# Substitutions in a minibinder against a lipoyl-binding domain

The target was the lipoyl-binding domain of the dihydrolipoyllysine-residue succinyltransferase component of the 2-oxoglutarate dehydrogenase complex from Buchnera aphidicola subsp. Baizongia pistaciae.

Target sequence: IINIFIPDLPESVTDATIIKWHKKKGDKVQEDTILVDIETDKVILEIPSPSDGILNSIIADKGKIVLPGQVIGTLLKIG

Starting binder sequence: MEYYRYYKRILYREAGDPRTYRFFSDFFDRVAYQYYRAGLSERYIARVLKRLLRSIIRAIRRRRRRRQ

Modelled complex:
């Protein structure tokens, strides 16, 4: 199980919003597949999958406000 | 880490001033450190930082067009 994190943000950026998940629970994904788009006040960040696996859970869904370092989903690693 | 210095050099060129550079350079450092501590590979971190760099450059260029 690998945690999918919101990256740490500069002090002037206090939170982020989930724009959309490109995959759903149970989907098989490959390394570098884009899993989720996150919007901050300054930039939009695309979070790729760190490995081949299955998207195990979505903890913070579209429209949720999330904090730096927050776990927003989990991946079940294959291999 | 050659990719890290390369990305920082591009950011320095695109920022156009020291305050902007320091701000986004700090963003890079925070992301890299957090993911490194989480045990994520250098390859993965490099890809995340590349995407972040692209987003930052777009934001900087958009701000400059609004000024002029």
């Amino acid at each position: 199980i690998i945690n999918i994190f919101i990256p740490d943000l500069p002090e002037s950026v206090t939170d982020a919003t989930i724009i959309k998940w490109h995959k759903k629970k149970g989907d098989k994904v490959q390394e570098d597949t884009i899993l989720v788009d996150i919007e901050t006040d300054k930039v939009i960040l695309e979070i790729p999958s760190p490995s081949d696996g299955i998207l195990n859970s979505i903890i913070a869904d579209k429209g949720k406000i999330v904090l730096p370092g927050q776990v927003i989903g989990t991946l079940l690693k294959i291999g | 880490m050659e990719y890290y210095r390369y990305y920082k050099r591009i950011l320095y060129r695109e920022a156009g001033d020291p305050r902007t550079y320091r701000f986004f350079s700090d963003f890079f450092d925070r992301v890299a450190y957090q993911y490194y501590r989480a045990g994520l590979s250098e390859r993965y971190i490099a890809r995340v930082l590349k995407r972040l760099l692209r987003s930052i450059i777009r934001a900087i260029r958009r701000r400059r067009r609004r000024r002029q």

All structures and binding effects described here were computed, not measured.

## Trial 1: Gln34Val + Arg43His + Arg51Met

In binder helix 2, Gln34 touched target Pro7 and Asp8 and hydrogen-bonded to the latter's backbone. In helix 3, Arg43 formed a salt bridge with target Glu31, while Arg51 paired with target Glu46 and lay against Ile34.

Together, the substitutions weakened predicted binding. The variant could not be placed reliably on the target, so its contacts were unknown. Removing two positive charges and a hydrogen-bonding amide was plausibly costly, but no single change could be blamed.

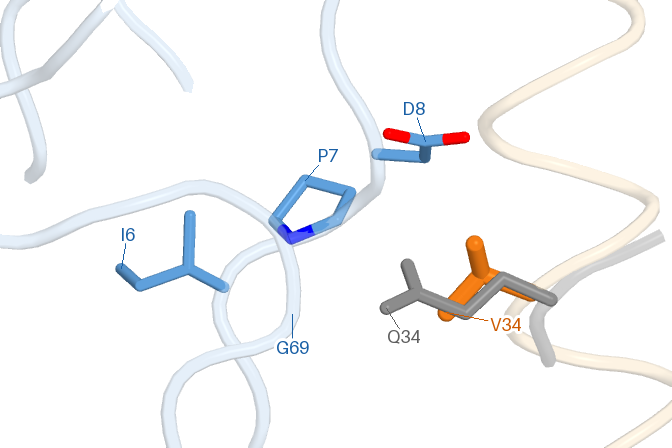
Gln34Val, overlaid on the earlier design's pose, with the old side chain in gray, the new one in orange and target Ile6, Pro7, Asp8 and Gly69 in blue. Dashes in these pictures mark polar contacts in a single prediction; the description keeps to bonds found in a majority of the models.

## Trial 2: Tyr35Asn

Tyr35, in helix 2 of the starting binder, rested against target Phe5 and Pro7 and hydrogen-bonded to the Phe5 backbone.

The predicted consequence of Tyr35Asn was worse binding, and no dependable bound structure emerged. Asparagine can form hydrogen bonds, but it was probably too short and polar to replace a ring on this nonpolar surface.

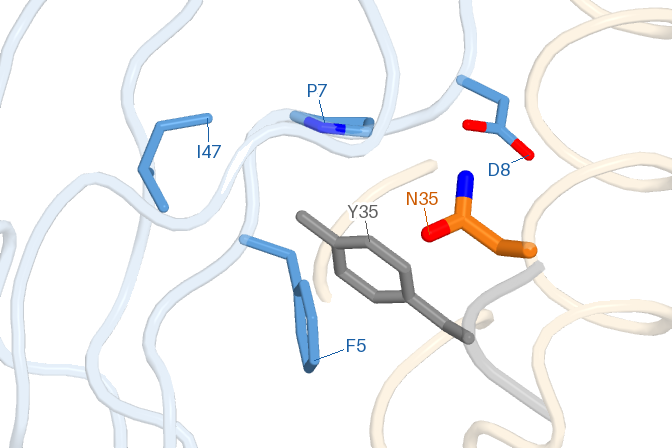
Tyr35Asn beside target Phe5, Pro7, Asp8 and Ile47.

## Trial 3: Tyr35Phe + Arg51Lys + Ala59Thr

Binder Tyr35 met target Phe5 and Pro7, and binder Arg51 met target Ile34 and Glu46. Ala59, farther along helix 3, only grazed target Lys42.

With these substitutions, the binder was expected to hold the target more loosely, and its placement was again uncertain. Even conservative changes remove chemistry, here a hydroxyl and a guanidinium group, though threonine's poorer fit to helices could also have mattered. The starting design remained the best design so far.

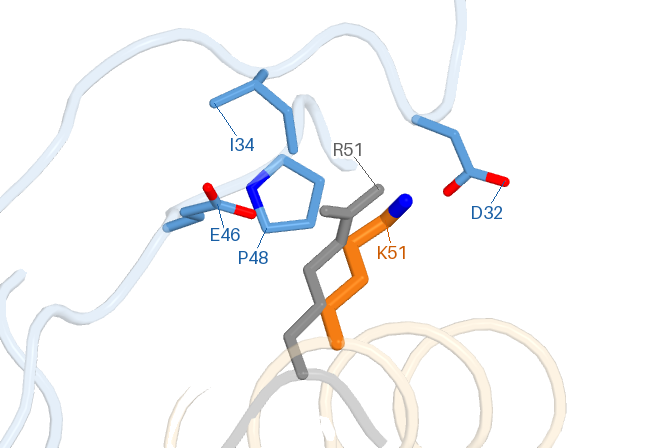
Arg51Lys beside target Asp32, Ile34, Glu46 and Pro48.

## Trial 4: Leu52Phe

Leu52, in binder helix 3, leaned on target Leu45.

With Leu52Phe in place, the binder was predicted to bind far better. The ring kept the contact with target Leu45 and also reached Pro7 and Ile47. Nearby, binder Arg30 gained a hydrogen bond to the backbone of target Leu9, although binder Val31 lost touch with target Pro7. The larger side chain probably filled hydrophobic space that leucine had left open. Phe52 was carried forward.

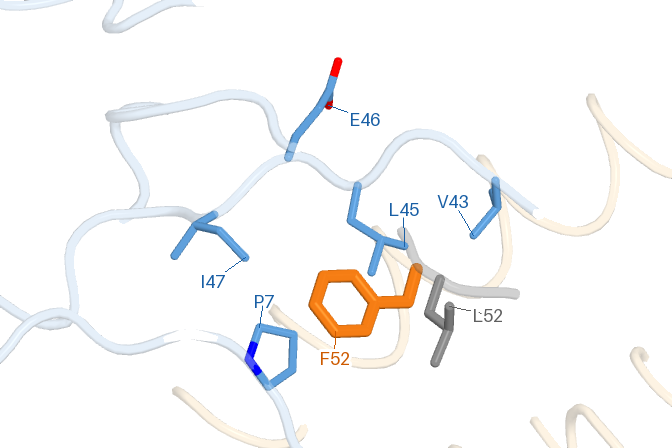
Leu52Phe among target Pro7, Val43, Leu45, Glu46 and Ile47.

## Trial 5: Tyr12Ala

Tyr12 sat in binder helix 1 and made no lasting contact with the target.

Tyr12Ala had essentially no effect on predicted binding and was not kept. Alanine made no persistent contact either, suggesting that the interface did not depend on this ring.

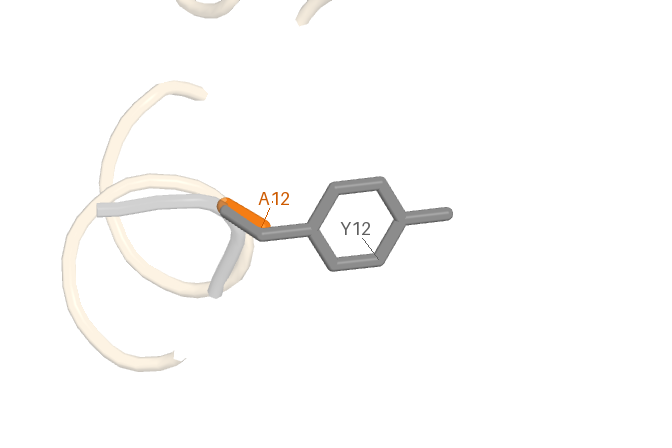
Tyr12Ala, with no target residue near enough to be drawn.

## Trial 6: Arg5Glu + Gln34Ser + Ala38Arg

Arg5, in binder helix 1, did not engage the target. Binder Gln34 now touched target Phe5, Pro7 and Asp8 and hydrogen-bonded to the backbones of Ile6 and Asp8. Ala38, a turn farther along helix 2, touched target Phe5.

For this combination, computed binding worsened, and it was set aside. Ser34 retained the contacts with target Pro7 and Asp8 but not Phe5 or Ile6, while Arg38 still met target Phe5. Target Asp8 also switched its salt bridge from binder Arg30 to Arg37. These shifts may have contributed, but the trial could not separate the substitutions.

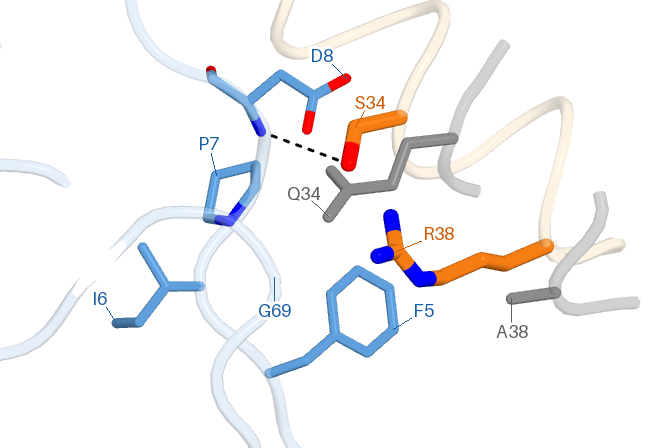
Gln34Ser and Ala38Arg beside target Phe5, Ile6, Pro7, Asp8 and Gly69.

## Trial 7: Phe27Tyr

Phe27, in binder helix 2, nestled against target Asp8, Leu9, Pro10 and Leu45.

Once tyrosine took its place, the binder was predicted to bind far more loosely, so Phe27 stayed. Tyr27 kept target Leu9 and Pro10 but exchanged Asp8 and Leu45 for Val43. Binder Arg43 lost its salt bridge to target Glu31, and binder Arg63 came near the similarly charged target Lys42. Burying a hydroxyl without a partner is costly, and accommodating this one may have shifted the whole interface.

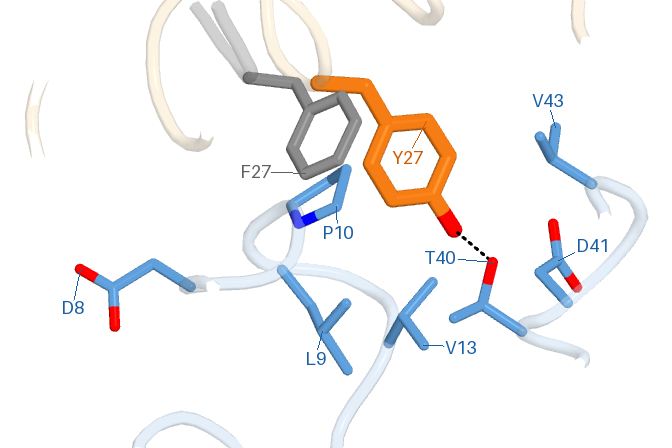
Phe27Tyr among target Asp8, Leu9, Pro10, Val13, Thr40, Asp41 and Val43.

## Trial 8: Gln34Ser + Leu40Phe + Arg63Glu

Binder Gln34 lay along the target stretch from Phe5 to Asp8. Leu40, in the loop between helices 2 and 3, touched target Phe5, while Arg63 in helix 3 had no stable target partner.

With all three substitutions in place, modelled binding improved, and they were carried forward. Phe40 spanned target Ile2, Phe5 and Pro50. Ser34 still touched target Pro7 and bonded to the Asp8 backbone, and binder Glu63 made no lasting contact. Broader hydrophobic coverage by Phe40 was an attractive explanation, as was reduced positive charge toward target Lys42, but neither was tested alone.

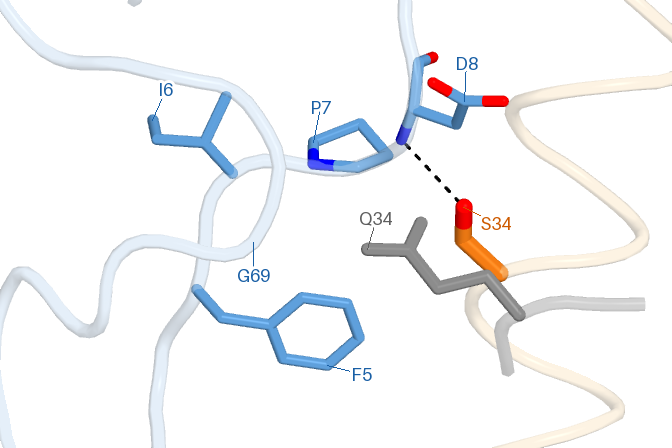
Gln34Ser beside target Phe5, Ile6, Pro7, Asp8 and Gly69.

## Trial 9: Tyr6Arg + Phe24Tyr + Tyr33Arg

Binder Tyr6 in helix 1 and Tyr33 in helix 2 had no regular contact with the target. Phe24, in helix 2, touched target Lys42 and Val43.

These substitutions left predicted binding about the same and were not retained. Neither arginine engaged the target, and Tyr24 kept only target Val43. Position 24 probably lay at the rim, where a hydroxyl could face water.

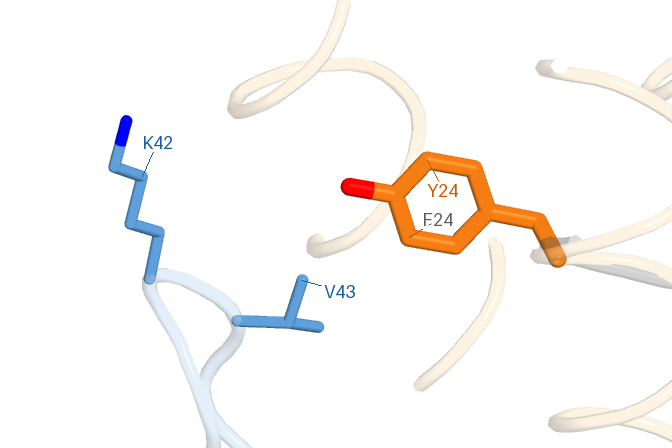
Phe24Tyr beside target Lys42 and Val43.

## Trial 10: Ala38Arg

The methyl group of binder Ala38 rested on target Phe5.

When Ala38Arg was assessed alone, predicted binding held, and alanine stayed. Arg38 also touched target Phe5, while binder Tyr35 lost contact with target Pro7. Arginine's nonpolar stem may simply have stood in for the methyl group, with its charge adding little.

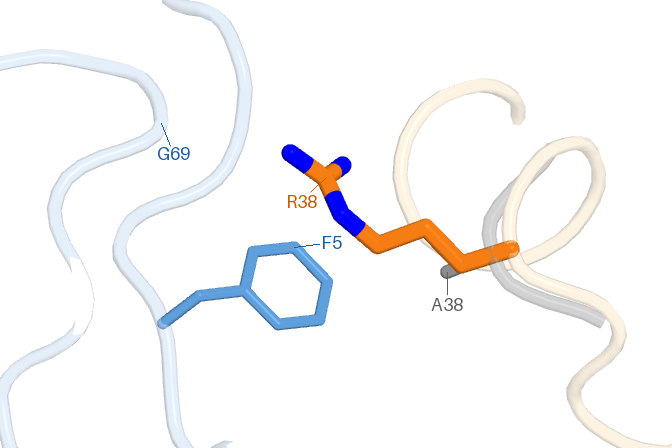
Ala38Arg beside target Phe5 and Gly69.

## Trial 11: Glu2Arg

Glu2, at the start of binder helix 1, had no consistent contact with the target.

Once this charge was reversed, the binder was expected to bind much as before. Arg2 found no target partner either, probably because it lay away from the binding face. The substitution was dropped.

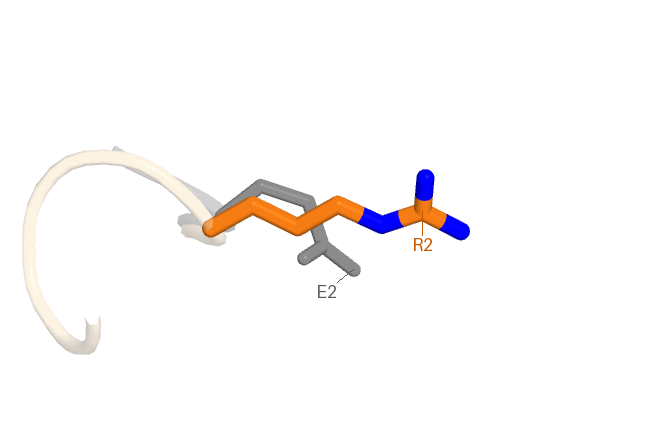
Glu2Arg, with no target residue close enough to appear.

## Trial 12: Val48Trp

Val48, in binder helix 3, touched target Pro48.

With Val48Trp in place, the binder was predicted to bind better, and this became the best design so far. The indole ring reached target Pro7 and Leu45 as well as Pro48. Some contacts disappeared, including the salt bridge from binder Arg51 to target Glu46 and the packing of binder Phe24 against target Val43. Covering more of the hydrophobic patch apparently outweighed those losses.

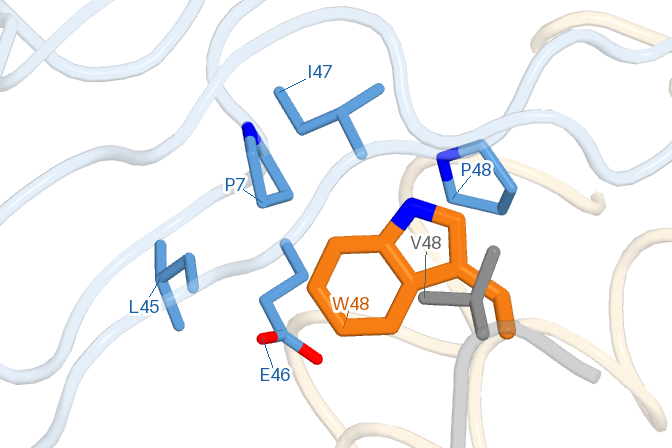
Val48Trp among target Pro7, Leu45, Glu46, Ile47 and Pro48.

## Trial 13: Ala38Arg

In the binder carrying Trp48, Ala38 still sat against target Phe5.

Ala38Arg had no appreciable effect on computed binding and was left out. Arginine preserved that contact and nothing changed elsewhere, again suggesting room for a long side chain but no reward for it.

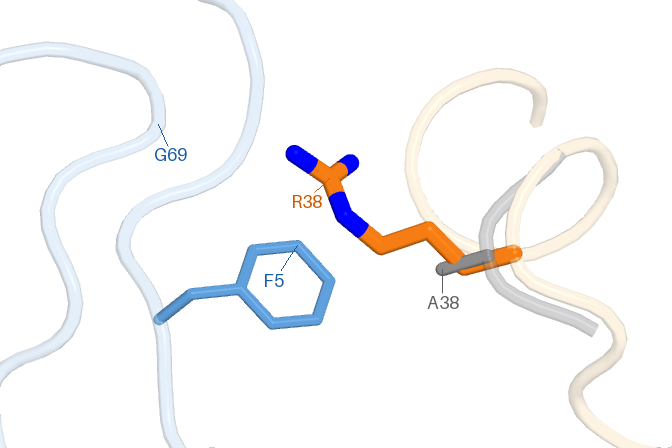
Ala38Arg next to target Phe5 and Gly69.

## Trial 14: Phe24Tyr

By now, binder Phe24 only brushed target Lys42 and Val43.

The predicted result of Phe24Tyr was that binding held, and phenylalanine was retained. Tyr24 made only glancing contact with target Lys42. The same added hydroxyl had been very costly at binder position 27, probably because that ring sat deeper in the interface.

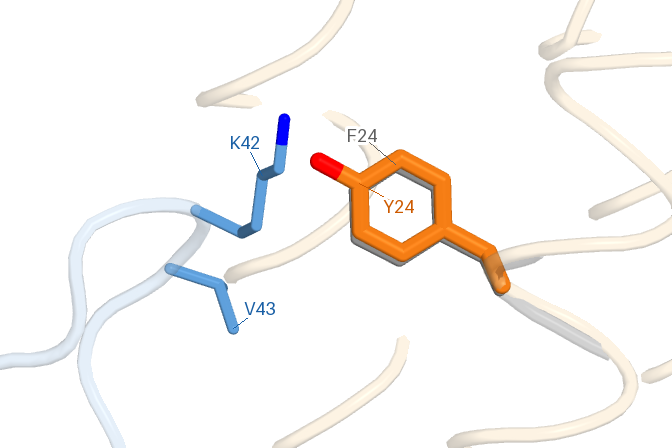
Phe24Tyr next to target Lys42 and Val43.

## Trial 15: Ala32Phe + Ala38Arg + Trp48Val

In binder helix 2, Ala32 had no sustained target contact and Ala38 touched target Phe5. Binder Trp48 covered target Pro7, Leu45 and Pro48.

After these substitutions, the binder was predicted to bind more loosely, and none was kept. Val48 reached only target Pro48, although binder Arg51 regained its salt bridge with target Glu46. Losing tryptophan was the likeliest cause, given trials 12 and 13. Binder Phe32 did not engage the target, but an indirect effect could not be excluded.

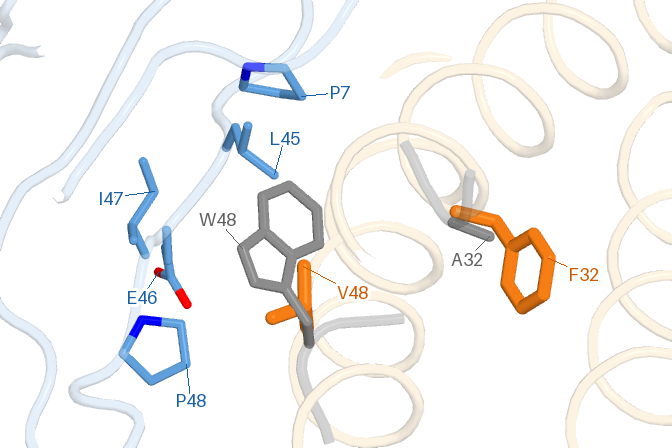
Trp48Val and Ala32Phe with target Pro7, Leu45, Glu46, Ile47 and Pro48.

## Trial 16: Val31Leu

Val31, in binder helix 2, lay against target Pro7.

With Val31Leu in place, modelled binding was worse, so valine stayed. Leu31 still touched target Pro7, but binder Trp48 traded that proline for target Ile47, and binder Ser55 lost its hydrogen bond to the backbone of target Ile44. The longer side chain probably crowded an already filled space.

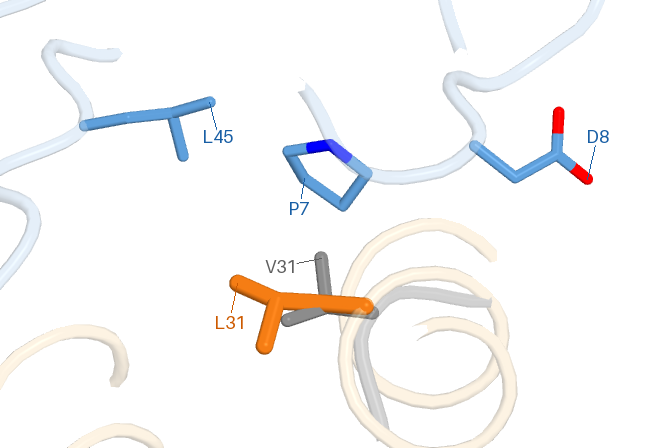
Val31Leu beside target Pro7, Asp8 and Leu45.

## The best design overall

The best design carried Gln34Ser + Leu40Phe + Val48Trp + Leu52Phe + Arg63Glu. It was predicted to bind far better than the starting design, and its interface was modelled with confidence.

Final binder sequence: MEYYRYYKRILYREAGDPRTYRFFSDFFDRVAYSYYRAGFSERYIARWLKRFLRSIIRAIRRERRRRQ

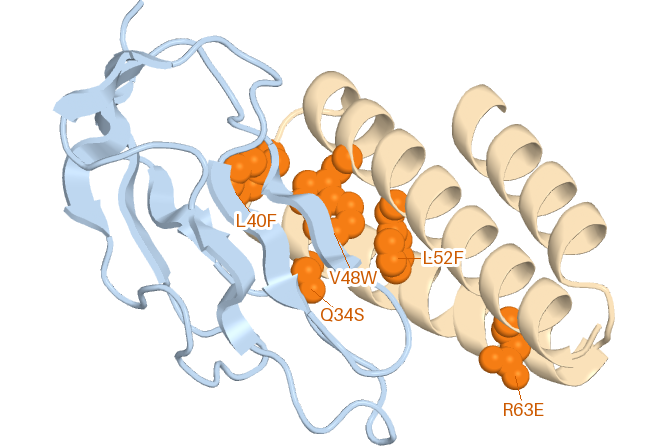
The whole final complex, with the target in pale blue, the binder in pale orange and side chains that differ from the start as orange spheres.

## What this target wants from a binder

The predictions favored large aromatic side chains over the hydrophobic surface around target Pro7, Val43, Leu45 and Pro48. Binder Phe52 and Trp48 had the clearest support, since each improved predicted binding alone. Binder Phe27 covered target Leu9, Pro10 and Val43, and binder Tyr35 covered target Phe5 and Pro7. Binder Phe40 extended this coverage to target Ile2 and Pro50, though it was favored only as part of a combination.

Polar contacts surrounded this core. Binder Arg30 paired with target Asp8, binder Arg43 with target Glu31, and binder Arg47 and Arg51 with target Asp32. Binder Ser34, Tyr44 and Ser55 hydrogen-bonded to the target backbone. None of these positions was tested alone.

The predictions argued against a hydroxyl on the ring at binder position 27, a longer side chain at 31, a small polar one at 35 and a return to valine at 48. Substitutions at binder positions 2, 12, 24 and 38 made little difference. Overall, they favored adding nonpolar bulk where space remained, preserving snug packing elsewhere and keeping arginines opposite the target's acidic residues.